Side-chain substitutions in a nanobody designed against HypA

The target is the hydrogenase nickel incorporation protein HypA from Gammaproteobacteria: MHESGLITALLRQVEAQARAASASRVVGIELWVGALCGFSEAHLREHFAHEAQGSLAENAMLSVACSEDITHPDAAHLMLRSIEIR

The binder is a nanobody (VHH) with this starting sequence: QVQLQESGGGLVQPGGSLRLSCAASGDVSSIIIVGWYRQSPGKQRELVATINTGGITAHVYSVKGRFTISRENAKNAWYLQMNSLKPEDTGVYYCHAALRGGPASWGQGTQVTVSS

Structure prediction before any mutation:
């Protein structure tokens, strides 16, 4: 699974939610990382910072919750939980 | 067409809590995002929080950590839990539904008053 593709998809979800709310900026993002996702938190933060440059979510604060429950229905996924908008 | 009905507003002291409810009827399968907006006297209606069909939420900074939007799919109902209320939260709160393929729907609003 390609990490940059996951971040691109995440940013599309973030932008869609912000646009639906008529927001001008995204200042915070809450993420949940499934136990089987394989995405390290450090890599997630690094790729997000790079991909978000120039977007509505540039410099947004990431809050990352990492699950240890391998039986969770979404254990293999990176999930967007919420955004903080302005 | 979707009809929205808010409830749960009232008078509360600073630091108190209220839970707003929004019930939808009509073509509810067309709803793609539900939001809560508020309007203070003399000001424009502003967004408070939204939730989409996938459960992804958005909120403005001024309510961070104090307000939580949620939904109950089985009842076609959405909620705004408002904690640690402040006088500046006073206003009319409106439920809003963005619809697939049509103009958005608004509720009539419910008054929230936070005063000492």
């Amino acid at each position: 699974m390609h990490e940059s593709g996951l971040i691109t998809a995440l940013l599309r979800q973030v932008e869609a939610q912000a646009r639906a709310a008529s927001a001008s900026r995204v200042v915070g993002i809450e993420l949940w990382v499934g136990a089987l996702c394989g995405f390290s938190e450090a890599h997630l933060r690094e790729h997000f910072a790079h991909e978000a440059q120039g977007s509505l979510a540039e410099n947004a604060m990431l809050s990352v919750a990492c699950s240890e429950d391998i039986t969770h229905p979404d254990a293999a996924h990176l999930m967007l939980r919420s955004i903080e908008i302005r | 067409q979707v009809q929205l009905q808010e409830s749960g507003g009232g008078l509360v002291q600073p630091g108190g809590s209220l839970r707003l409810s929004c019930a939808a009827s009509g073509d509810v399968s067309s709803i793609i995002i539900v939001g809560w907006y508020r309007q203070s006297p003399g000001k424009q209606r502003e967004l408070v929080a939204t939730i989409n069909t996938g459960g992804i939420t958005a909120h403005v900074y001024s309510v961070k950590g104090r307000f939580t939007i949620s939904r109950e799919n089985a009842k076609n109902a959405w909620y705004l839990q408002m904690n640690s209320l402040k006088p500046e939260d006073t206003g009319v709160y409106y439920c809003h539904a963005a619809l697939r393929g049509g103009p958005a729907s608004w509720g009539q609003g419910t008054q929230v008053t936070v005063s000492s």

The site combines a target helix, carrying Gln13, Gln17, Ala20 and Ala21, with a target strand running from Leu80 to Arg86. The binder's CDR2 pairs with that strand through backbone hydrogen bonds and also reaches the helix. From the binder's framework, Leu47 rests on Ala21 and Ile85, Tyr61 touches Glu84, and Lys64 forms a salt bridge with Glu84. Numbering is sequential along each chain and follows no antibody scheme.

Nothing here was measured: all structures and binding effects are computational predictions. Each mutant is made from, and compared with, the working design, meaning the best binder so far. Substitutions are always in the binder.

We begin with valine in place of Thr50, a CDR2 residue that hydrogen-bonds to the target's Gln17. Predicted binding moves sharply downward, and no reliable complex emerges. Valine has roughly threonine's shape but lacks its hydroxyl, so the likely cost is a purely nonpolar group facing the glutamine's amide.

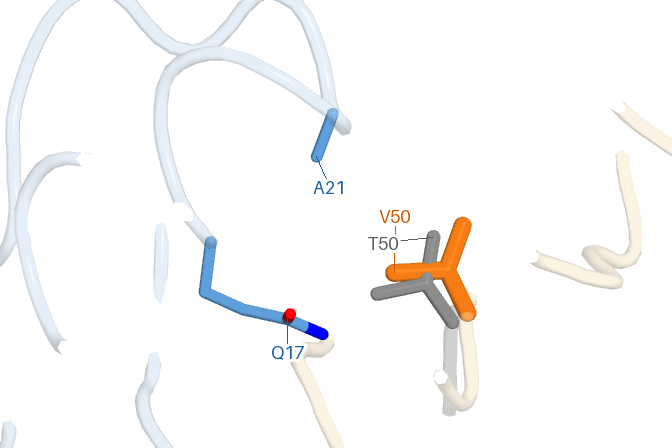
Valine in place of Thr50 near Gln17 and Ala21, with the old side chain gray, the new one orange and the target's residues blue. Throughout, dashed lines are the polar contacts of just the one model drawn; the description keeps to bonds found in a majority of the models.

Next comes tyrosine in place of Ile56, which lies against the target's Leu80 and makes a backbone hydrogen bond to Gln17. The modelled grip loosens greatly, and the binder's placement becomes uncertain. A large ring may not fit the space that isoleucine occupies between helix and strand.

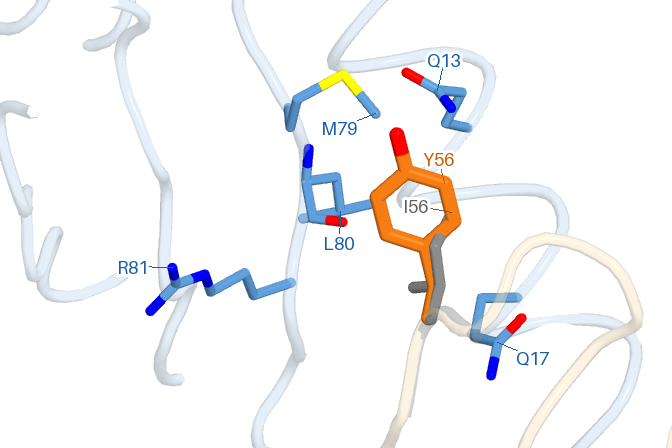
Tyrosine in place of Ile56, laid onto the earlier pose, near Gln13, Gln17 and Leu80.

One mutant combines phenylalanine in place of Ile33, serine in place of Thr50 and aspartate in place of Thr57. Ile33, in CDR1, touches the target's Ala20, Thr50 bonds to Gln17, and the backbone of Thr57 pairs with Arg81 and Ile83. With these substitutions, binding is likely to be far poorer. There is no trustworthy structure to inspect, and the blame cannot be divided among the three.

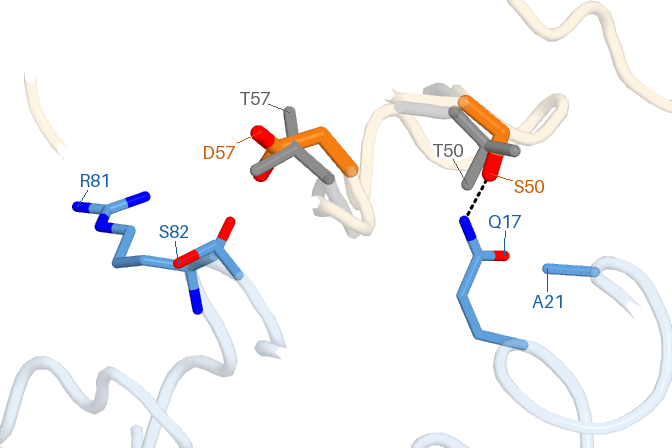
Aspartate in place of Thr57 and serine in place of Thr50, with Gln17, Ala21, Arg81 and Ser82.

Now serine in place of Thr50, the partner of Gln17, is tested alone. The predicted consequence for complex formation is a gain. Serine keeps the hydrogen bond, and the binder's Ala58 comes into contact with Gln17. Shedding a methyl group while retaining the hydroxyl may let CDR2 settle closer to the helix. Ser50 enters the working design.

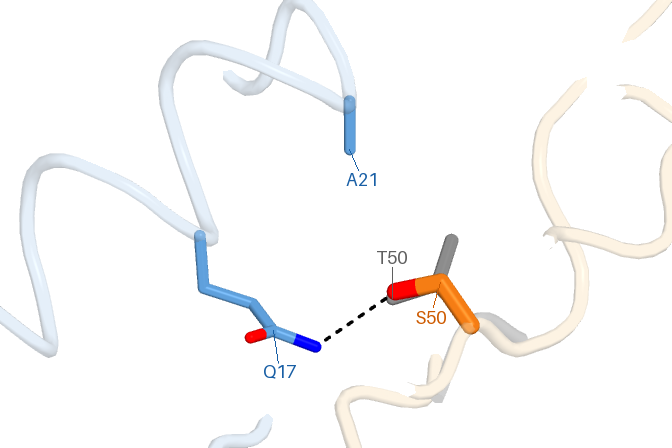
Serine in place of Thr50, beside Gln17 and Ala21.

The next mutant has valine in place of Ala58, which touches the target's Gln17 and Ile83. It is predicted to associate more readily than the working design. Val58 meets both Ile83 and Ile85, and the neighbors adjust: the binder's Ile56 leans on Gln17, Val60 reaches Ile85, and Tyr61 forms a backbone hydrogen bond with Ile85. Leu47 leaves Ile85, while Ser50 and Asn52 lose their hydrogen bonds to Gln17. Fuller hydrophobic packing and longer strand pairing apparently outweigh those losses. Val58 is carried forward.

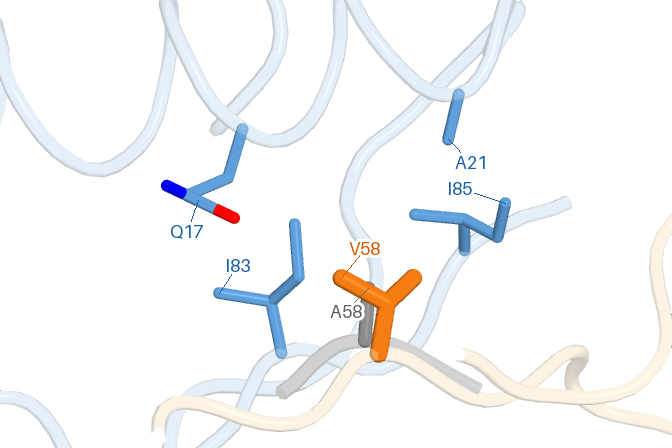
Valine in place of Ala58, among Gln17, Ala21, Ile83 and Ile85.

Consider asparagine in place of Ile56, isoleucine in place of Val58 and serine in place of His59. Ile56 now touches the target's Gln13, Gln17 and Leu80, Val58 covers Ile83 and Ile85, and His59 pairs with the backbone of those isoleucines while resting on Glu84. Introduce all three and you get a steep decline in predicted binding, with no dependable binding mode. Putting a polar group against Leu80 is one possible cause, though it is not isolated here.

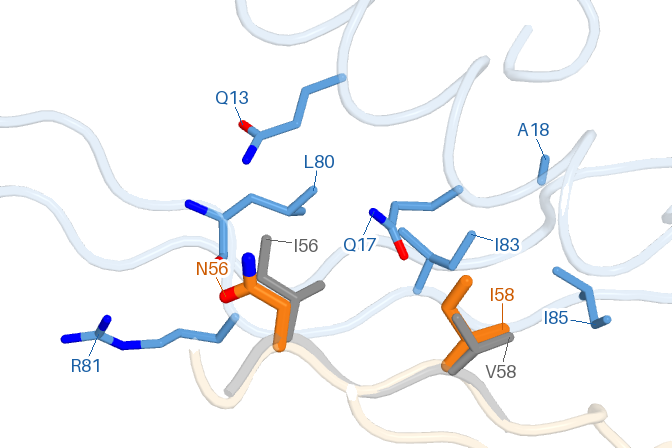
Isoleucine in place of Val58 and asparagine in place of Ile56, laid onto the earlier pose, near Gln17, Leu80, Ile83 and Ile85.

Another mutant carries leucine in place of Ile33, aspartate in place of Gly55 and alanine in place of Val58. Ile33 by now has no lasting contact, Gly55 grazes the target's Arg81, and Val58 sits on Ile83 and Ile85. The computed direction of binding is steeply downward. Leu33 brushes Gln17 and Ala20, Asp55 still only grazes Arg81, and Ala58 touches both isoleucines. The binder's Ile56 and His59 even add hydrogen bonds, so the contacts do not explain the drop, although alanine offers less surface to bury.

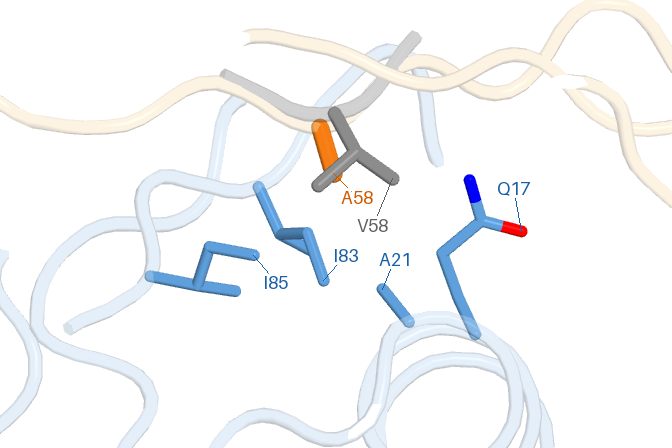
Alanine in place of Val58, with Gln17, Ala21, Ile83 and Ile85.

We turn to glutamate in place of Ile56, whose partners are the target's Gln13, Gln17 and Leu80. The predicted grip loosens severely, and the binder finds no convincing position. Although Arg81 is nearby, a charged group is probably a poor cover for Leu80.

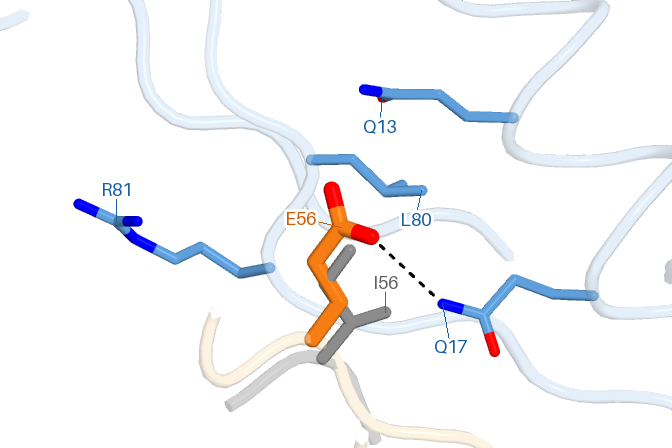
Glutamate in place of Ile56, near Gln13, Gln17, Leu80 and Arg81.

Serine in place of Ile56 puts a small polar side chain against the same three residues. If this substitution is made, binding is expected to be much poorer. Ser56 hydrogen-bonds to Gln17 and the binder's Val58 also reaches Gln17, but position 56 no longer covers Leu80. The new hydrogen bond seems unable to pay for the lost hydrophobic contact.

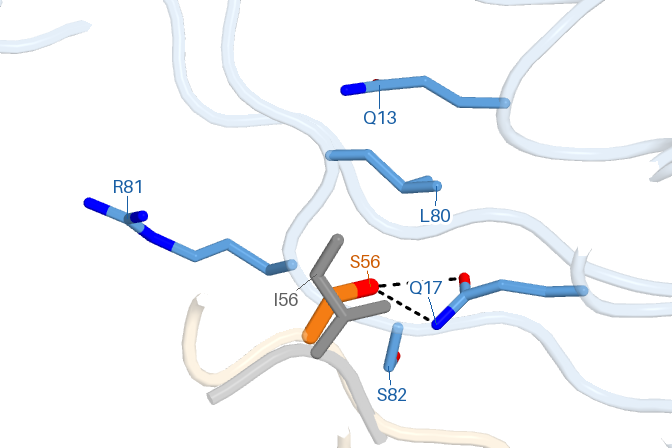
Serine in place of Ile56, near Gln13, Gln17 and Leu80.

Next is serine in place of Thr57, whose backbone pairs with the target's Arg81 and Ile83. For complex formation, the prediction is no real difference. Ser57 keeps the same backbone bonds, which suggests that threonine's methyl group adds little. The working design keeps Thr57.

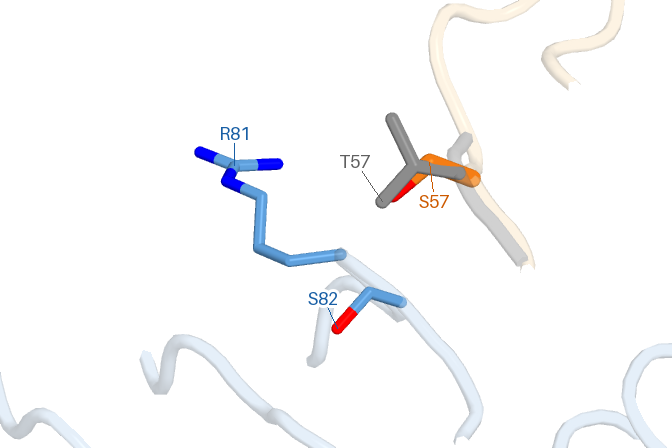
Serine in place of Thr57, beside Arg81 and Ser82.

In CDR1, we try leucine in place of Ser29, which makes no persistent contact with the target. The mutant is predicted to associate about as readily as the working design. Leucine also stays clear of the target, so its extra surface presumably has nothing to work on. Ser29 stays.

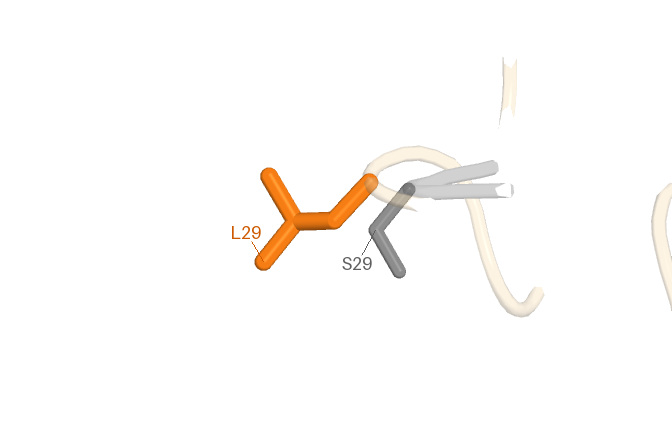
Leucine in place of Ser29, with no target residue close enough to be drawn.

Now take lysine in place of Ile33, isoleucine in place of Thr57 and phenylalanine in place of His59. Ile33 is out of steady contact, Thr57 pairs with the target's Arg81 and Ile83, and His59 pairs with Ile83 and Ile85 while touching Glu84. Together the substitutions bring an improvement in predicted binding. The backbone bonds survive, Ile57 adds contact with Ser82, and Phe59 lies over both Ile83 and Glu84. Lys33 only skims Ala20, and the binder's Val60 loses Ile85. Better coverage of the strand is a plausible reason, though no single substitution can take the credit. All three join the working design.

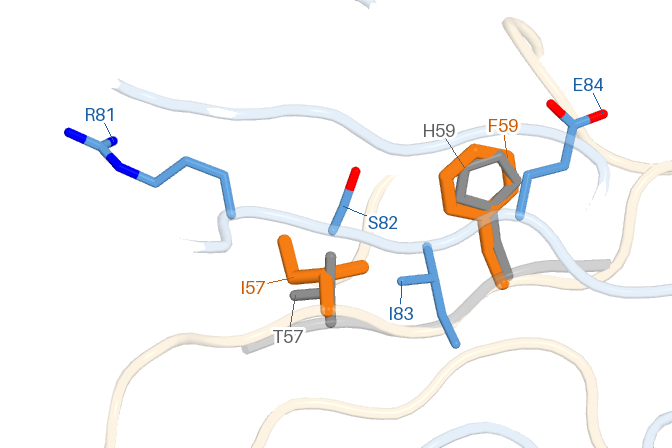
Phenylalanine in place of His59 and isoleucine in place of Thr57, along Arg81, Ser82, Ile83 and Glu84.

The following mutant has tyrosine in place of Ile57, which touches the target's Ser82 and pairs with Arg81 and Ile83. Predicted binding moves downward. Tyr57 makes the same contacts, so they leave the result unexplained. Perhaps the compact, branched isoleucine simply fits this spot better than a long aromatic group.

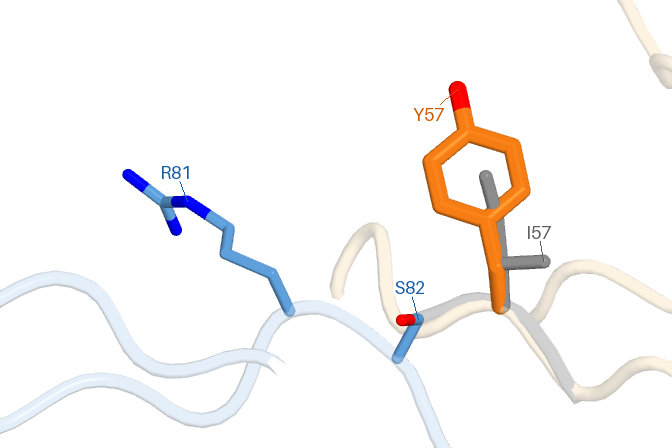
Tyrosine in place of Ile57, beside Arg81 and Ser82.

Three starting residues return together: threonine in place of Ile57, alanine in place of Val58 and histidine in place of Phe59. The outgoing side chains cover the target strand from Ser82 to Ile85. The modelled grip loosens greatly. Backbone pairing holds, but position 57 loses Ser82, position 58 loses Ile85, and His59 trades packing on Ile83 for a hydrogen bond to its backbone. This suggests that the pairing needs side-chain packing to support it.

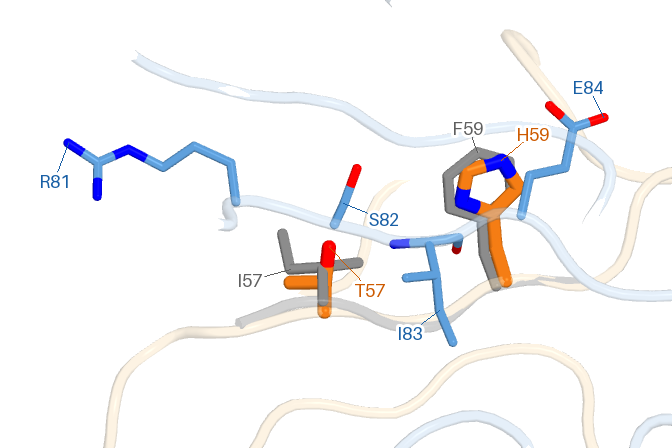
Histidine in place of Phe59 and threonine in place of Ile57, along Arg81, Ser82, Ile83 and Glu84.

We then combine aspartate in place of Ile56, aspartate in place of Ile57 and methionine in place of Val58. The old side chains touch the target's Leu80, Ser82, and Ile83 with Ile85, respectively. Binding is likely to be far poorer, and the calculation yields no credible complex. Aspartate favors strand geometry less than isoleucine does, and two adjacent charges may be costly here, but the three effects cannot be separated.

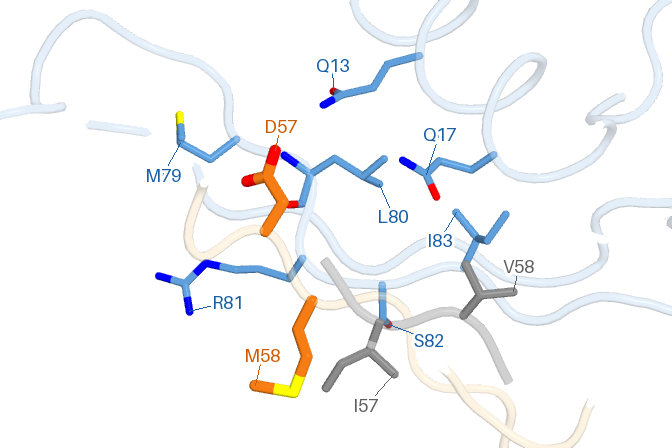
Methionine in place of Val58 and aspartate in place of Ile57, laid onto the earlier pose, near Gln17, Leu80, Arg81, Ser82 and Ile83.

Another combination is valine in place of Ile57, isoleucine in place of Val58 and serine in place of Phe59, replacing the side chains that cover the target's Ser82 to Ile85. The computed consequence is a large loss in complex formation. The backbone bonds remain and Ile58 additionally reaches Gln17, but Val57 misses Ser82 and Ser59 no longer covers Ile83 or Glu84. The binder's Tyr61 leaves Glu84 and Arg86 for the target's Val27. Thinner coverage of the strand is the likely common thread.

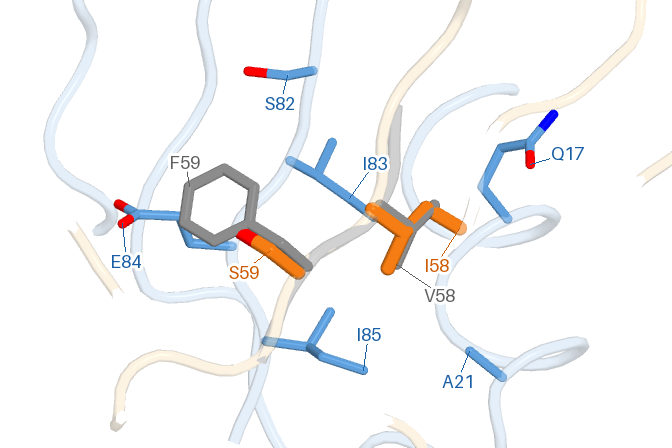
Serine in place of Phe59 and isoleucine in place of Val58, near Gln17, Ile83, Glu84 and Ile85.

Next come serine in place of Lys33, valine in place of Ile56 and asparagine in place of Phe59. Lys33 skims the target's Ala20, Ile56 rests on Leu80, and Phe59 covers Ile83 and Glu84. This mutant is predicted to associate less readily than the working design. Ser33 makes no steady contact, Val56 keeps Leu80 and adds Gln17, and Asn59 retains only the backbone bonds. The binder's Val60 and Tyr61 pick up Ile85 and Val27, respectively, apparently without making up for what is lost.

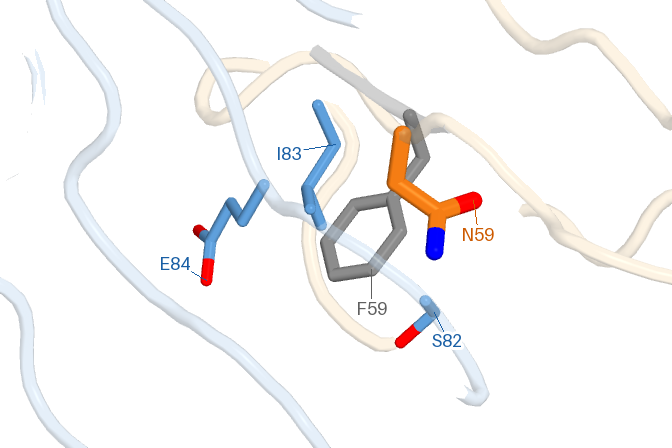
Asparagine in place of Phe59, near Ser82, Ile83 and Glu84.

Asparagine in place of Phe59 is also tested alone, removing the ring that lies on the target's Ile83 and Glu84. Introduce it and you get a decline in predicted binding. Again the backbone bonds persist, the side-chain packing disappears, and the binder's Val60 and Tyr61 gain Ile85 and Val27. With the substitution isolated, we can infer that the ring contributes, and that its loss could account for the previous mutant's decline.

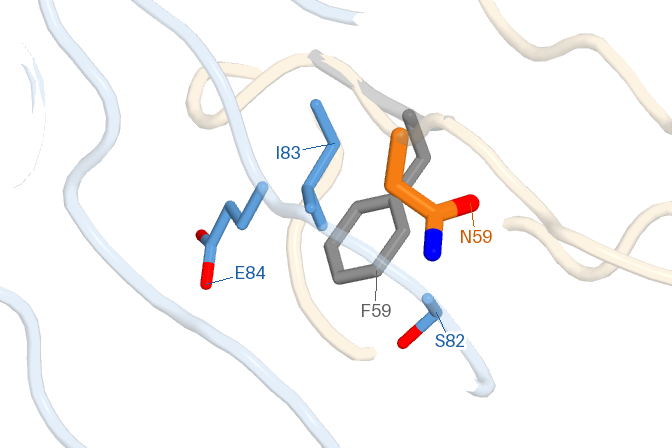
Asparagine in place of Phe59 as a single substitution, near Ser82, Ile83 and Glu84.

The best design overall carries Lys33, Ser50, Ile57, Val58 and Phe59. It is predicted to bind far better than the start, with a confidently modelled interface. Its sequence is: QVQLQESGGGLVQPGGSLRLSCAASGDVSSIIKVGWYRQSPGKQRELVASINTGGIIVFVYSVKGRFTISRENAKNAWYLQMNSLKPEDTGVYYCHAALRGGPASWGQGTQVTVSS

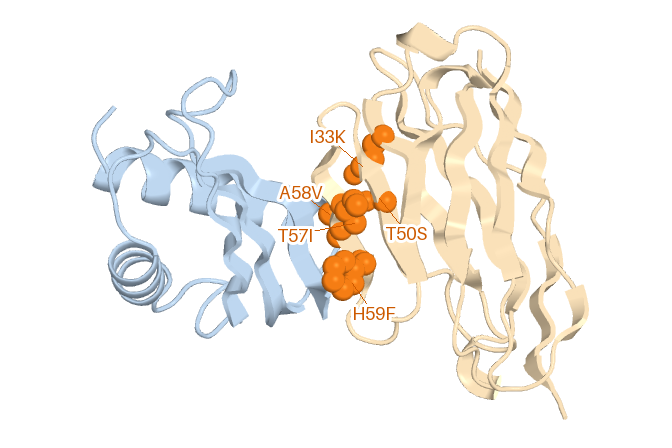
The whole final complex, with the target pale blue, the binder pale orange and the side chains that differ from the start as orange spheres.

For this target, the predictions favor a binder that pairs its backbone with Arg81, Ile83 and Ile85, through positions 57, 59 and 61, and covers that strand with nonpolar side chains. They favor a branched aliphatic residue at binder position 56 against Leu80, isoleucine at 57 over Ser82, valine at 58 on Ile83 and Ile85, and phenylalanine at 59 across Ile83 and Glu84. The framework completes the interface, with Tyr61 on Glu84 and Arg86 and Lys64 salt-bridged to Glu84, though neither was varied. At position 50, serine does better than threonine, while CDR1 appears to contribute little direct contact.

The predictions argue against valine at 50, tyrosine at 56 or 57, serine or glutamate at 56, and a small polar side chain at 59. Above all, they discourage giving up hydrophobic packing along the strand in exchange for an extra hydrogen bond.